Substitutions in an antibody Fv modelled against a DUF2442 domain-containing protein

The surface covered by the starting antibody Fv lay mainly on a strand of the target, a DUF2442 domain-containing protein from Tepidiphilus. It offered exposed aspartates, backbone groups and a phenylalanine, and extended to a neighbouring arginine-bearing loop, nearby helices and the C-terminal segment. All structures and changes in binding described here were computational predictions rather than experimental observations.

Target sequence: MEITEESFIQAQQRMEELRQRGHAICAHYDPAKNRIVIGLNTGMEISFPPDRVPGLGDATAEELAAIEISPSGLGLHWPRRDVDLFLPAVLQGEFGSRTALIHG

Starting Fv: VH: EVKLVESGGGLVQPGGSLSLSCAASGFTFSDYRMTWVRQPPGKALEWLALIRDEDRDYTTEYSASVKGRFTISRDNSQSILYLQMNALRAEDSATYYCTRPGRFMYASAYWGQGTTLTVSS VL: DIQMTQSPASLSVSVGETVTITCRATKNISYYLAWYQQKQGRSPQLLVYAAILLEDGVPSRFSGSGSGTQFSLRINSLQSEDFGNYYCQHADSKSMTFGGGTKLEIK

Predicted complex (target, then binder):
Amino acid sequence: MEITEESFIQAQQRMEELRQRGHAICAHYDPAKNRIVIGLNTGMEISFPPDRVPGLGDATAEELAAIEISPSGLGLHWPRRDVDLFLPAVLQGEFGSRTALIHG
Amino acid sequence: EVKLVESGGGLVQPGGSLSLSCAASGFTFSDYRMTWVRQPPGKALEWLALIRDEDRDYTTEYSASVKGRFTISRDNSQSILYLQMNALRAEDSATYYCTRPGRFMYASAYWGQGTTLTVSS
Amino acid sequence: DIQMTQSPASLSVSVGETVTITCRATKNISYYLAWYQQKQGRSPQLLVYAAILLEDGVPSRFSGSGSGTQFSLRINSLQSEDFGNYYCQHADSKSMTFGGGTKLEIK
Repeated sequence: MEITEESFIQAQQRMEELRQRGHAICAHYDPAKNRIVIGLNTGMEISFPPDRVPGLGDATAEELAAIEISPSGLGLHWPRRDVDLFLPAVLQGEFGSRTALIHG
Repeated sequence: EVKLVESGGGLVQPGGSLSLSCAASGFTFSDYRMTWVRQPPGKALEWLALIRDEDRDYTTEYSASVKGRFTISRDNSQSILYLQMNALRAEDSATYYCTRPGRFMYASAYWGQGTTLTVSS
Repeated sequence: DIQMTQSPASLSVSVGETVTITCRATKNISYYLAWYQQKQGRSPQLLVYAAILLEDGVPSRFSGSGSGTQFSLRINSLQSEDFGNYYCQHADSKSMTFGGGTKLEIK
């Protein structure tokens, strides 16, 4: 049985469904409050302190301010710290691998 | 278009040294972290080392199994990744792969075809 | 330290069957898990990243599920090209750990 275009389209639709439930459209670091702030497509704004994220607790304000959002909006990347964060996990209160916390 | 080609494997006596190379093409080499992974014959994959990109000042990490004996390095002008291996042991016999990450979450999306090291007396 | 326990170690199955391979982490690793396929004599290929997202070009008969400490890779309607070894892997900014692998053989 041939793998169809419908199967490929279904994979793309699963990604888009995840994006519709919440993806990042903007991100910044607020140095006055020491919080990472993420604006979502849903109109909601979430924030959390950098020390919740493995690898960011000892980062400088300049390093924290350098945030990249992946094309899908599901990934957050701090290039100066080599930290990747999966936004769907953050929305569930999970801020990266527990192994990185042990190393931090 | 991304291409990774390992070389430098061979036969070495216990206690010997060998340097592996990985030639990279099809991407801006200095923008990416790179890793070495090995696989002993018939056994599981084992991560060895990583070296970060230019923006992370090429910092490195090692697995406990090779720390102190192996050194990862890179030549960004030639787009070559290196693994210097010293104090080789029989358990270091394996196929060695270089890898580059993909989208995000550190997964290795690109692998070379591997080069084989045999350590025997 | 994170250990990844993968099961089963091997399976003998027929083309057209559905299989599930599991991977367990000794600590909560959130979604920081990948799945790889390695065919005989070839390099590994990435199938799934972020535990649940398919790499481009991977057939939709593959799916990843789970988070935290338990993860699964499912292959629906197994094809002849799917036989080989499968590995799970935890990775973060500082290290990587592979599971022990699962050998999938033709019955």

Residues were numbered sequentially along each chain, not by an antibody numbering scheme. Each mutant was built from, and compared with, the best design up to that point, termed the reference.

Light-chain Y32E, in CDR-L1, was predicted to be strongly deleterious. The tyrosine had donated a hydrogen bond to the backbone of target D84 and rested against target D84, G96 and S97. The mutant could not be placed reliably on the target, so its contacts were unknown. Glutamate removed the aromatic surface and would have brought a negative charge close to an aspartate, either of which could explain the result.

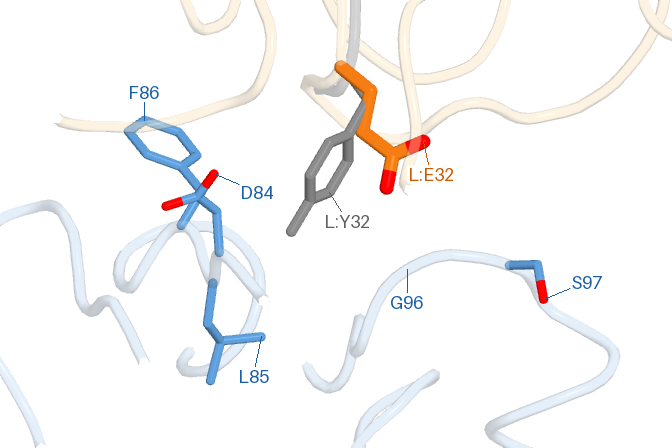
Light-chain Y32E near target D84, F86, G96 and S97, with the old side chain in gray, the new one in orange and target residues in blue. These views use one predicted model apiece and draw its polar contacts as dashes; the text counts only contacts that most of the models share.

The combination of light-chain D92E and S95D, both in CDR-L3, gave a much poorer predicted binder. Light-chain D92 had lain against target A100, while light-chain S95 only grazed target H103. No dependable binding mode emerged for the mutant. Lengthening one acidic side chain and adding another may have disturbed the loop, but the effects of the two substitutions could not be separated.

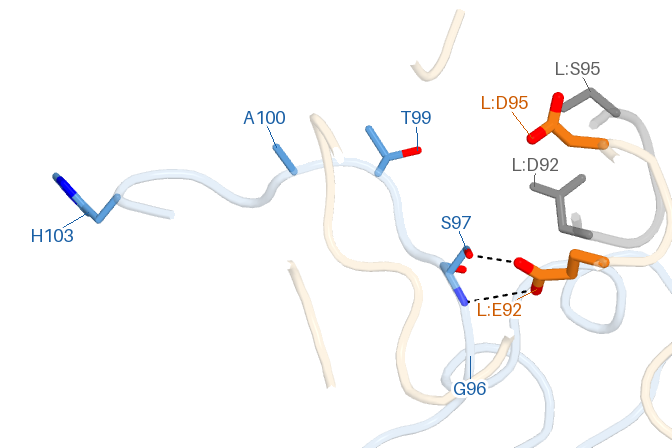
Light-chain D92E and S95D with target S97, T99, A100 and H103.

Light-chain D92H was predicted to destabilize the complex severely, and left the position of the Fv uncertain. The aspartate's modest contact with target A100 did not account for so large an effect. Both replacements tried here were bigger than aspartate, which suggested limited space or a role in shaping CDR-L3. The starting design remained the reference.

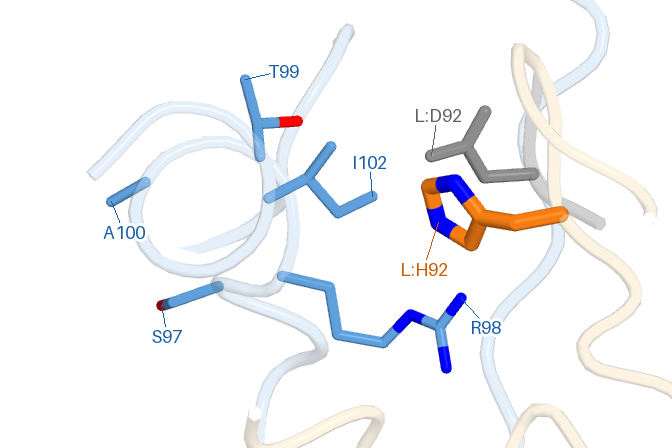
Light-chain D92H with target S97, R98, T99, A100 and I102.

Heavy-chain R56K, in CDR-H2, was predicted to be beneficial. Like the arginine, the lysine formed a hydrogen bond to the backbone of target P79 and lay along the target from P79 to D82. Elsewhere, heavy-chain F104 gained contact with target L85, and light-chain K94 lost its hydrogen bond to the backbone of target H103. The unchanged local contacts did not explain the gain, although a less bulky side chain may have fitted better beside target R80 and R81. This mutant became the reference.

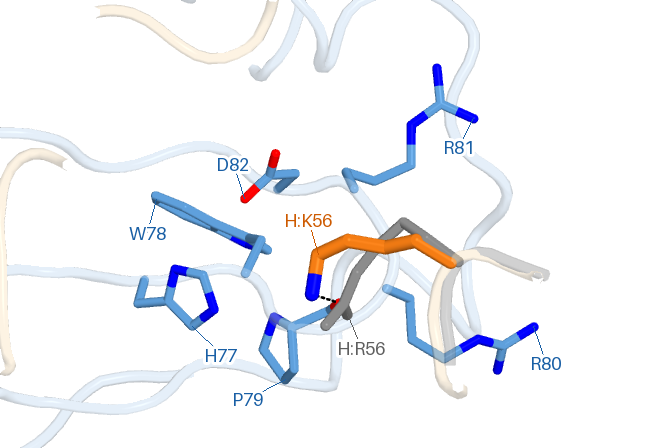
Heavy-chain R56K beside target H77, P79, R80, R81 and D82.

With light-chain Y31G, in CDR-L1, the Fv became a far poorer predicted binder. The tyrosine had covered target F86 and A89, a hydrophobic patch where the strand led into a helix. The mutant had no well-defined placement. Glycine presumably left this patch uncovered and may also have loosened the loop, and it was not retained.

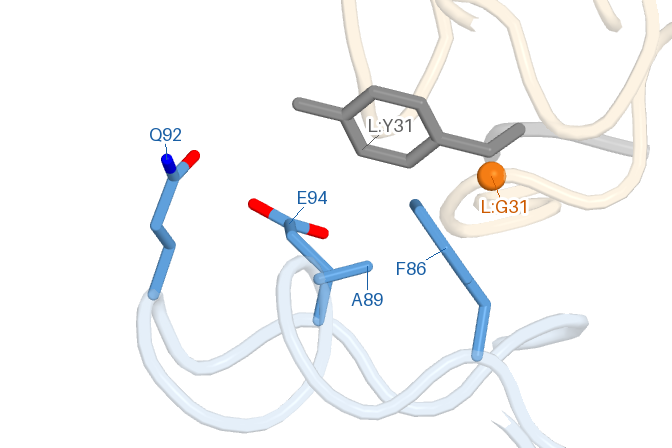
Light-chain Y31G with target F86, A89, Q92 and E94.

Heavy-chain R33K, in CDR-H1, was predicted to stabilize the complex. Lysine preserved the salt bridge that arginine had made with target D82, while the surrounding contacts shifted. Heavy-chain R103 gained a salt bridge with target E68, heavy-chain K56 a hydrogen bond to target H77, and heavy-chain D55 a contact with target P79. Heavy-chain K56 lost contact with target R80, and heavy-chain F104 with target L85 and F86. The smaller cation may have let the heavy chain settle more favorably while still pairing with the aspartate. The substitution joined heavy-chain R56K in the reference.

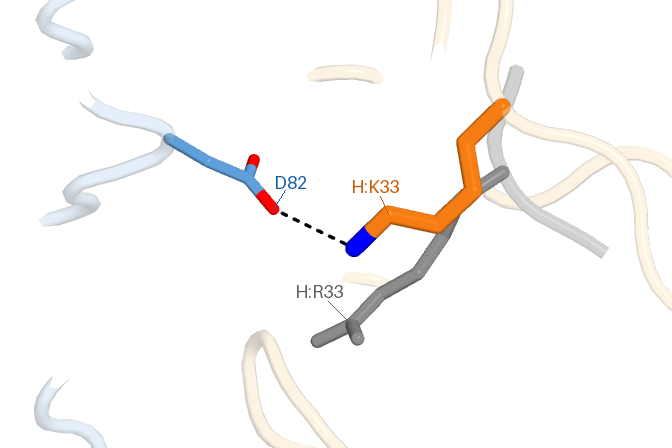
Heavy-chain R33K with target D82.

For light-chain Y32F, the prediction was strongly deleterious. The tyrosine had hydrogen bonded to the backbone of target D84 and contacted target G96, whereas phenylalanine lay against target D84 and S97 without that bond. Heavy-chain Y106 gained a hydrogen bond to target D82, but heavy-chain R52, D55 and F104 lost packing against target D82, P79 and E68, respectively. In this background, the hydroxyl appeared to help hold the Fv in position. The reference was unchanged.

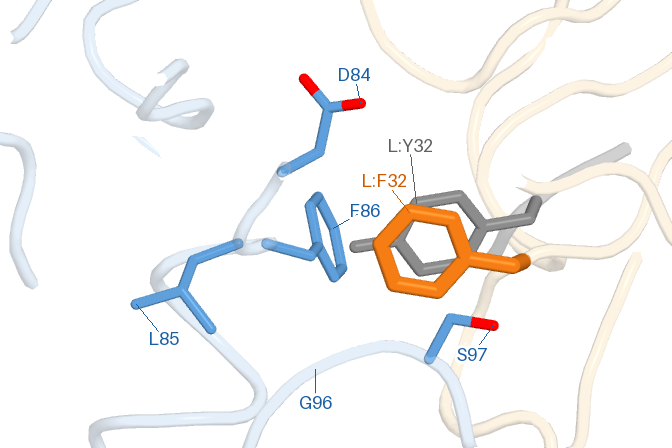
Light-chain Y32F with target D84, F86, G96 and S97.

Light-chain S30Y, in CDR-L1, together with light-chain Y49M, in the framework, was predicted to destabilize the complex greatly. The serine had made only marginal contact with target A89 and E94, as had the tyrosine with target M15. The mutant could not be positioned with confidence. Crowding by the new tyrosine or loss of support from the old one was possible, but these faint contacts did not identify a cause.

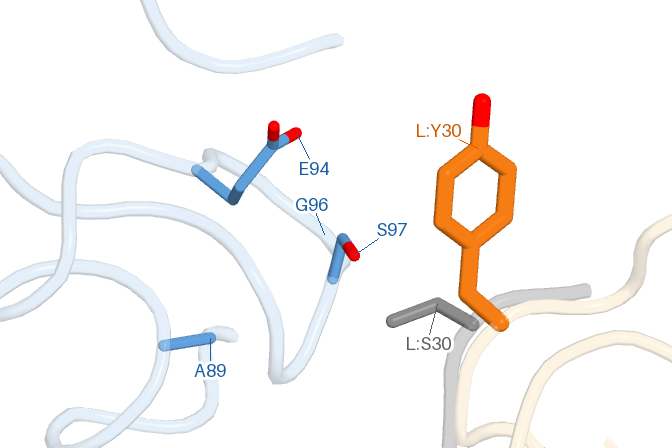
Light-chain S30Y with target A89, E94, G96 and S97.

Pairing heavy-chain R52E, in CDR-H2, with heavy-chain F104Y, in CDR-H3, produced a much poorer predicted binder. The arginine had packed against target D82 and formed a salt bridge with it. The phenylalanine had nestled against target E68, I69, S70, G75, L76 and H77. No reliable complex was obtained. Charge reversal beside an aspartate was a plausible cause, although the added hydroxyl might also have been hard to accommodate.

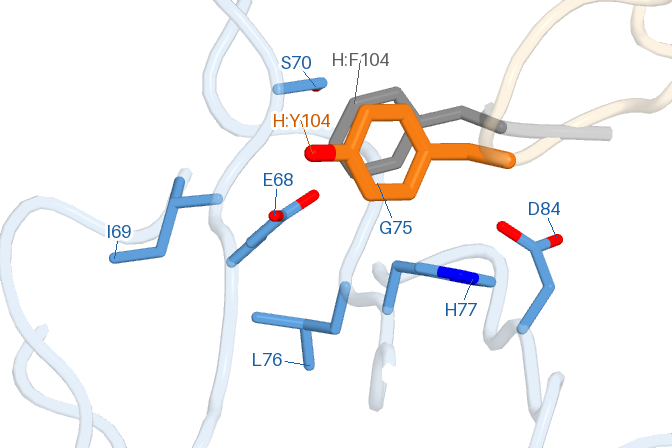
Heavy-chain F104Y, with the mutant laid onto the earlier design's pose, among target E68, S70, G75 and H77.

Heavy-chain R103A, in CDR-H3, was predicted to be neutral. The arginine had formed a salt bridge with target E68 and, through its backbone, a hydrogen bond to target H77; alanine made no persistent contact. Heavy-chain F104 traded contact with target E68 for target F86, and heavy-chain Y106 gained packing against target D82 and V83. Heavy-chain D55 and K56 lost their interactions with target P79 and H77, respectively. The new packing may have offset the losses, leaving the salt bridge dispensable. Arginine was kept.

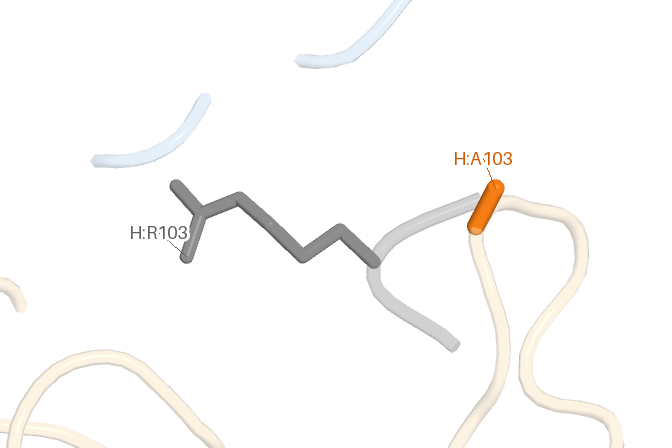
Heavy-chain R103A, with the old binder laid onto the new pose and no target residue close enough to be drawn.

A better predicted binder resulted from heavy-chain K56M. The lysine had hydrogen bonded to target H77 and the backbone of target P79, and had contacted target P79 and D82. Methionine gave up the hydrogen bonds and lay against target R80, R81 and D82. An uncharged, flexible side chain probably suited this loop because it could meet the aliphatic parts of the arginines without electrostatic repulsion. Methionine was carried forward in the reference.

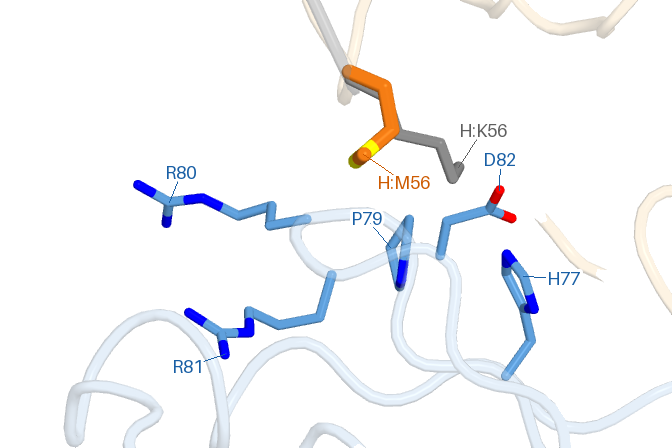
Heavy-chain K56M beside target H77, P79, R80, R81 and D82.

Heavy-chain R52K combined with heavy-chain F104I was predicted to be highly deleterious. In the reference, the arginine formed its salt bridge with target D82, and the phenylalanine occupied the site lined by target E68 to S70 and G75 to H77. The mutant's placement was unresolved. Retaining a positive charge at heavy-chain position 52 was thus insufficient in this pair. Arginine's reach, phenylalanine's flat ring or both may have mattered, but neither position was varied alone.

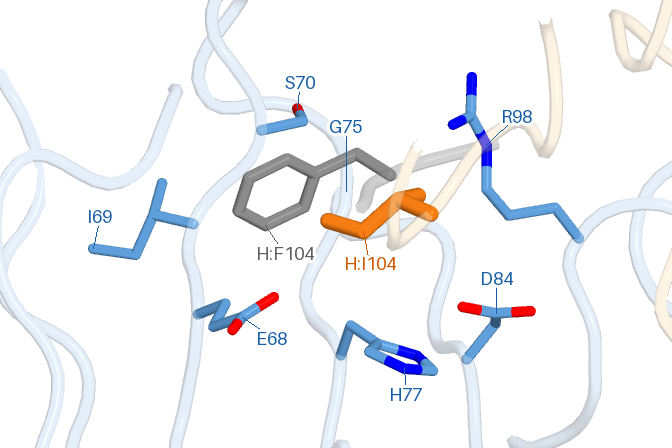
Heavy-chain F104I with target E68, I69, S70, G75 and H77.

Heavy-chain D55Y, in CDR-H2, left predicted binding essentially unchanged. Tyrosine contacted target P79 and R80, as aspartate had. Farther away, light-chain Y32 lost a hydrogen bond to the backbone of target F86, and light-chain S65 lost contact with target F8. Tolerance of such different side chains suggested little selectivity at this position. The substitution was not adopted.

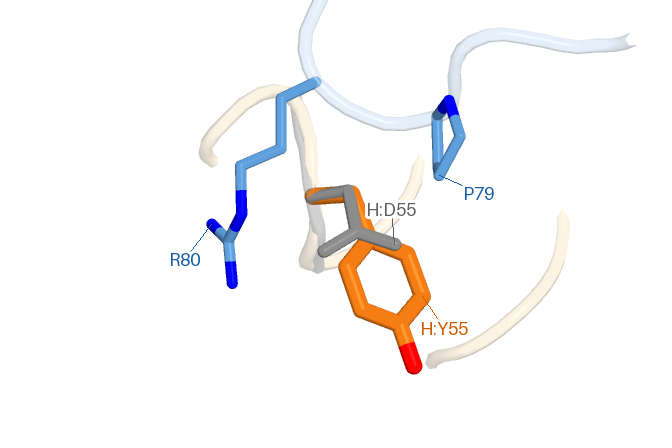
Heavy-chain D55Y with target P79 and R80.

Introducing heavy-chain Y106G, in CDR-H3, together with light-chain Y32F was predicted to stabilize the complex. Heavy-chain Y106 had contacted target H77 and D84 and hydrogen bonded to the side chain and backbone of target D82; glycine made no lasting contact. Light-chain Y32 had hydrogen bonded to target D84 and the backbone of target D84 and F86, and had touched target G96 and S97. Phenylalanine retained only the packing against target D84. Light-chain L53 gained contact with target L74, and light-chain I2 lost contact with target T99.

These mostly lost contacts did not explain the improvement. Since both tyrosines had bordered target D84, removing one ring may have made room for the other to sit well without its hydroxyl. That would fit the predicted harm from light-chain Y32F alone, but heavy-chain Y106G was never tested by itself, and heavy-chain K56M had been added in the meantime. Both substitutions entered the reference.

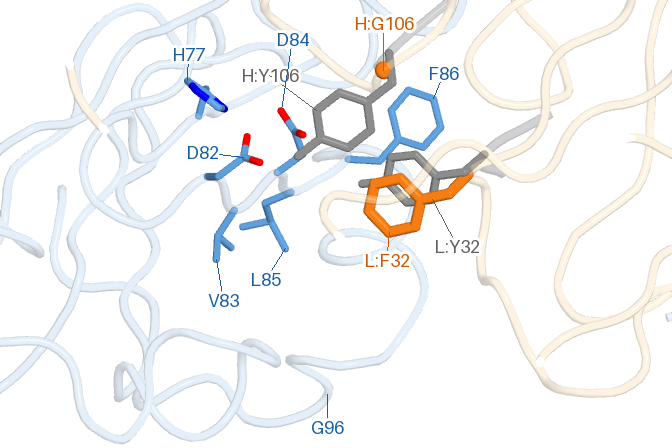
Heavy-chain Y106G and light-chain Y32F around target H77, D82, D84 and F86.

Light-chain Y31I made the Fv a much poorer predicted binder. Tyrosine had spanned target F86 and A89, whereas isoleucine reached only F86. Packing of light-chain A50 against target F86 and of heavy-chain R52 against target D82 was also lost. Taken with the glycine mutant, this suggested that the patch called for the reach of an aromatic ring as well as hydrophobicity. Tyrosine was retained.

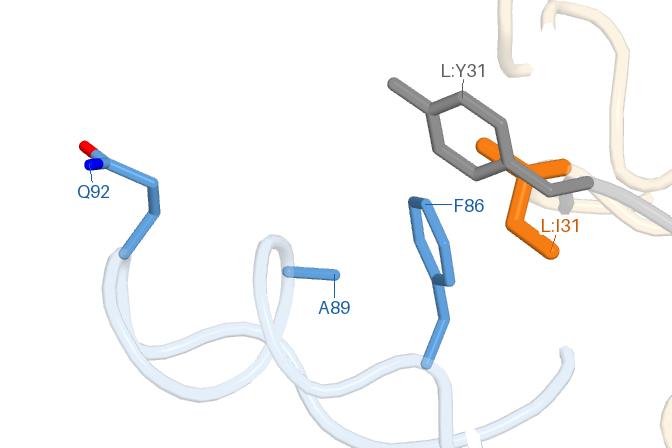
Light-chain Y31I with target F86, A89 and Q92.

The predicted effect of light-chain S93N, in CDR-L3, was neutral. Asparagine kept the serine's contact with target D82 and added a hydrogen bond to its backbone. That bond may only have repaid the cost of removing water from the polar groups. The reference did not change.

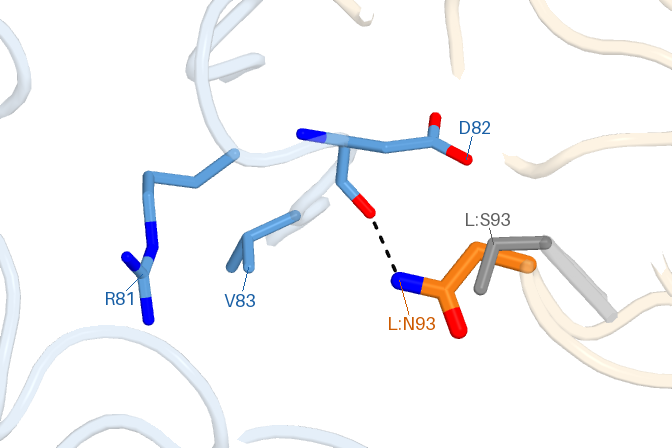
Light-chain S93N with target R81, D82 and V83.

The best design overall carried heavy-chain R33K, R56M and Y106G and light-chain Y32F. It was a far better predicted binder than the starting Fv, and its interface was modelled with confidence.

Final Fv: VH: EVKLVESGGGLVQPGGSLSLSCAASGFTFSDYKMTWVRQPPGKALEWLALIRDEDMDYTTEYSASVKGRFTISRDNSQSILYLQMNALRAEDSATYYCTRPGRFMGASAYWGQGTTLTVSS VL: DIQMTQSPASLSVSVGETVTITCRATKNISYFLAWYQQKQGRSPQLLVYAAILLEDGVPSRFSGSGSGTQFSLRINSLQSEDFGNYYCQHADSKSMTFGGGTKLEIK

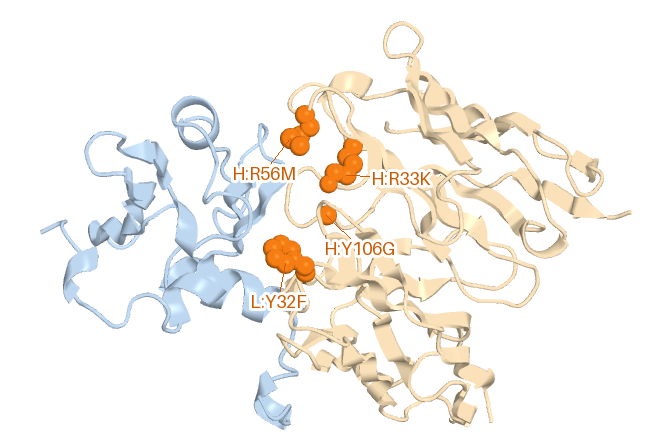
The whole final complex, with the target in pale blue, the binder in pale orange and the side chains that differ from the start as orange spheres.

In this model, the original contacts with the target's C-terminal segment were absent. The light-chain framework instead met the N-terminal region, including target F8 and R14, and light-chain R74 formed a salt bridge with target E5. These framework contacts were not probed by substitution.

Overall, the predictions favored a binder centred on target D82, D84 and F86. Target D82 was best served by positive side chains, lysine at heavy-chain position 33 and arginine at 52. Target F86 and A89 favored tyrosine at light-chain position 31, and the target's R80 and R81 loop favored uncharged methionine at heavy-chain position 56. Beside target D84, an aromatic ring was preferred at light-chain position 32, with phenylalanine favorable only alongside glycine at heavy-chain position 106. Heavy-chain F104 filled the site around target S70 and G75 and, like heavy-chain R52, appeared best left in place, on evidence from paired substitutions only. Heavy-chain positions 55 and 103 and light-chain position 93 tolerated the changes tried. The predictions argued against new acidic side chains facing the target's aspartates, smaller residues at light-chain position 31 and larger ones at light-chain position 92.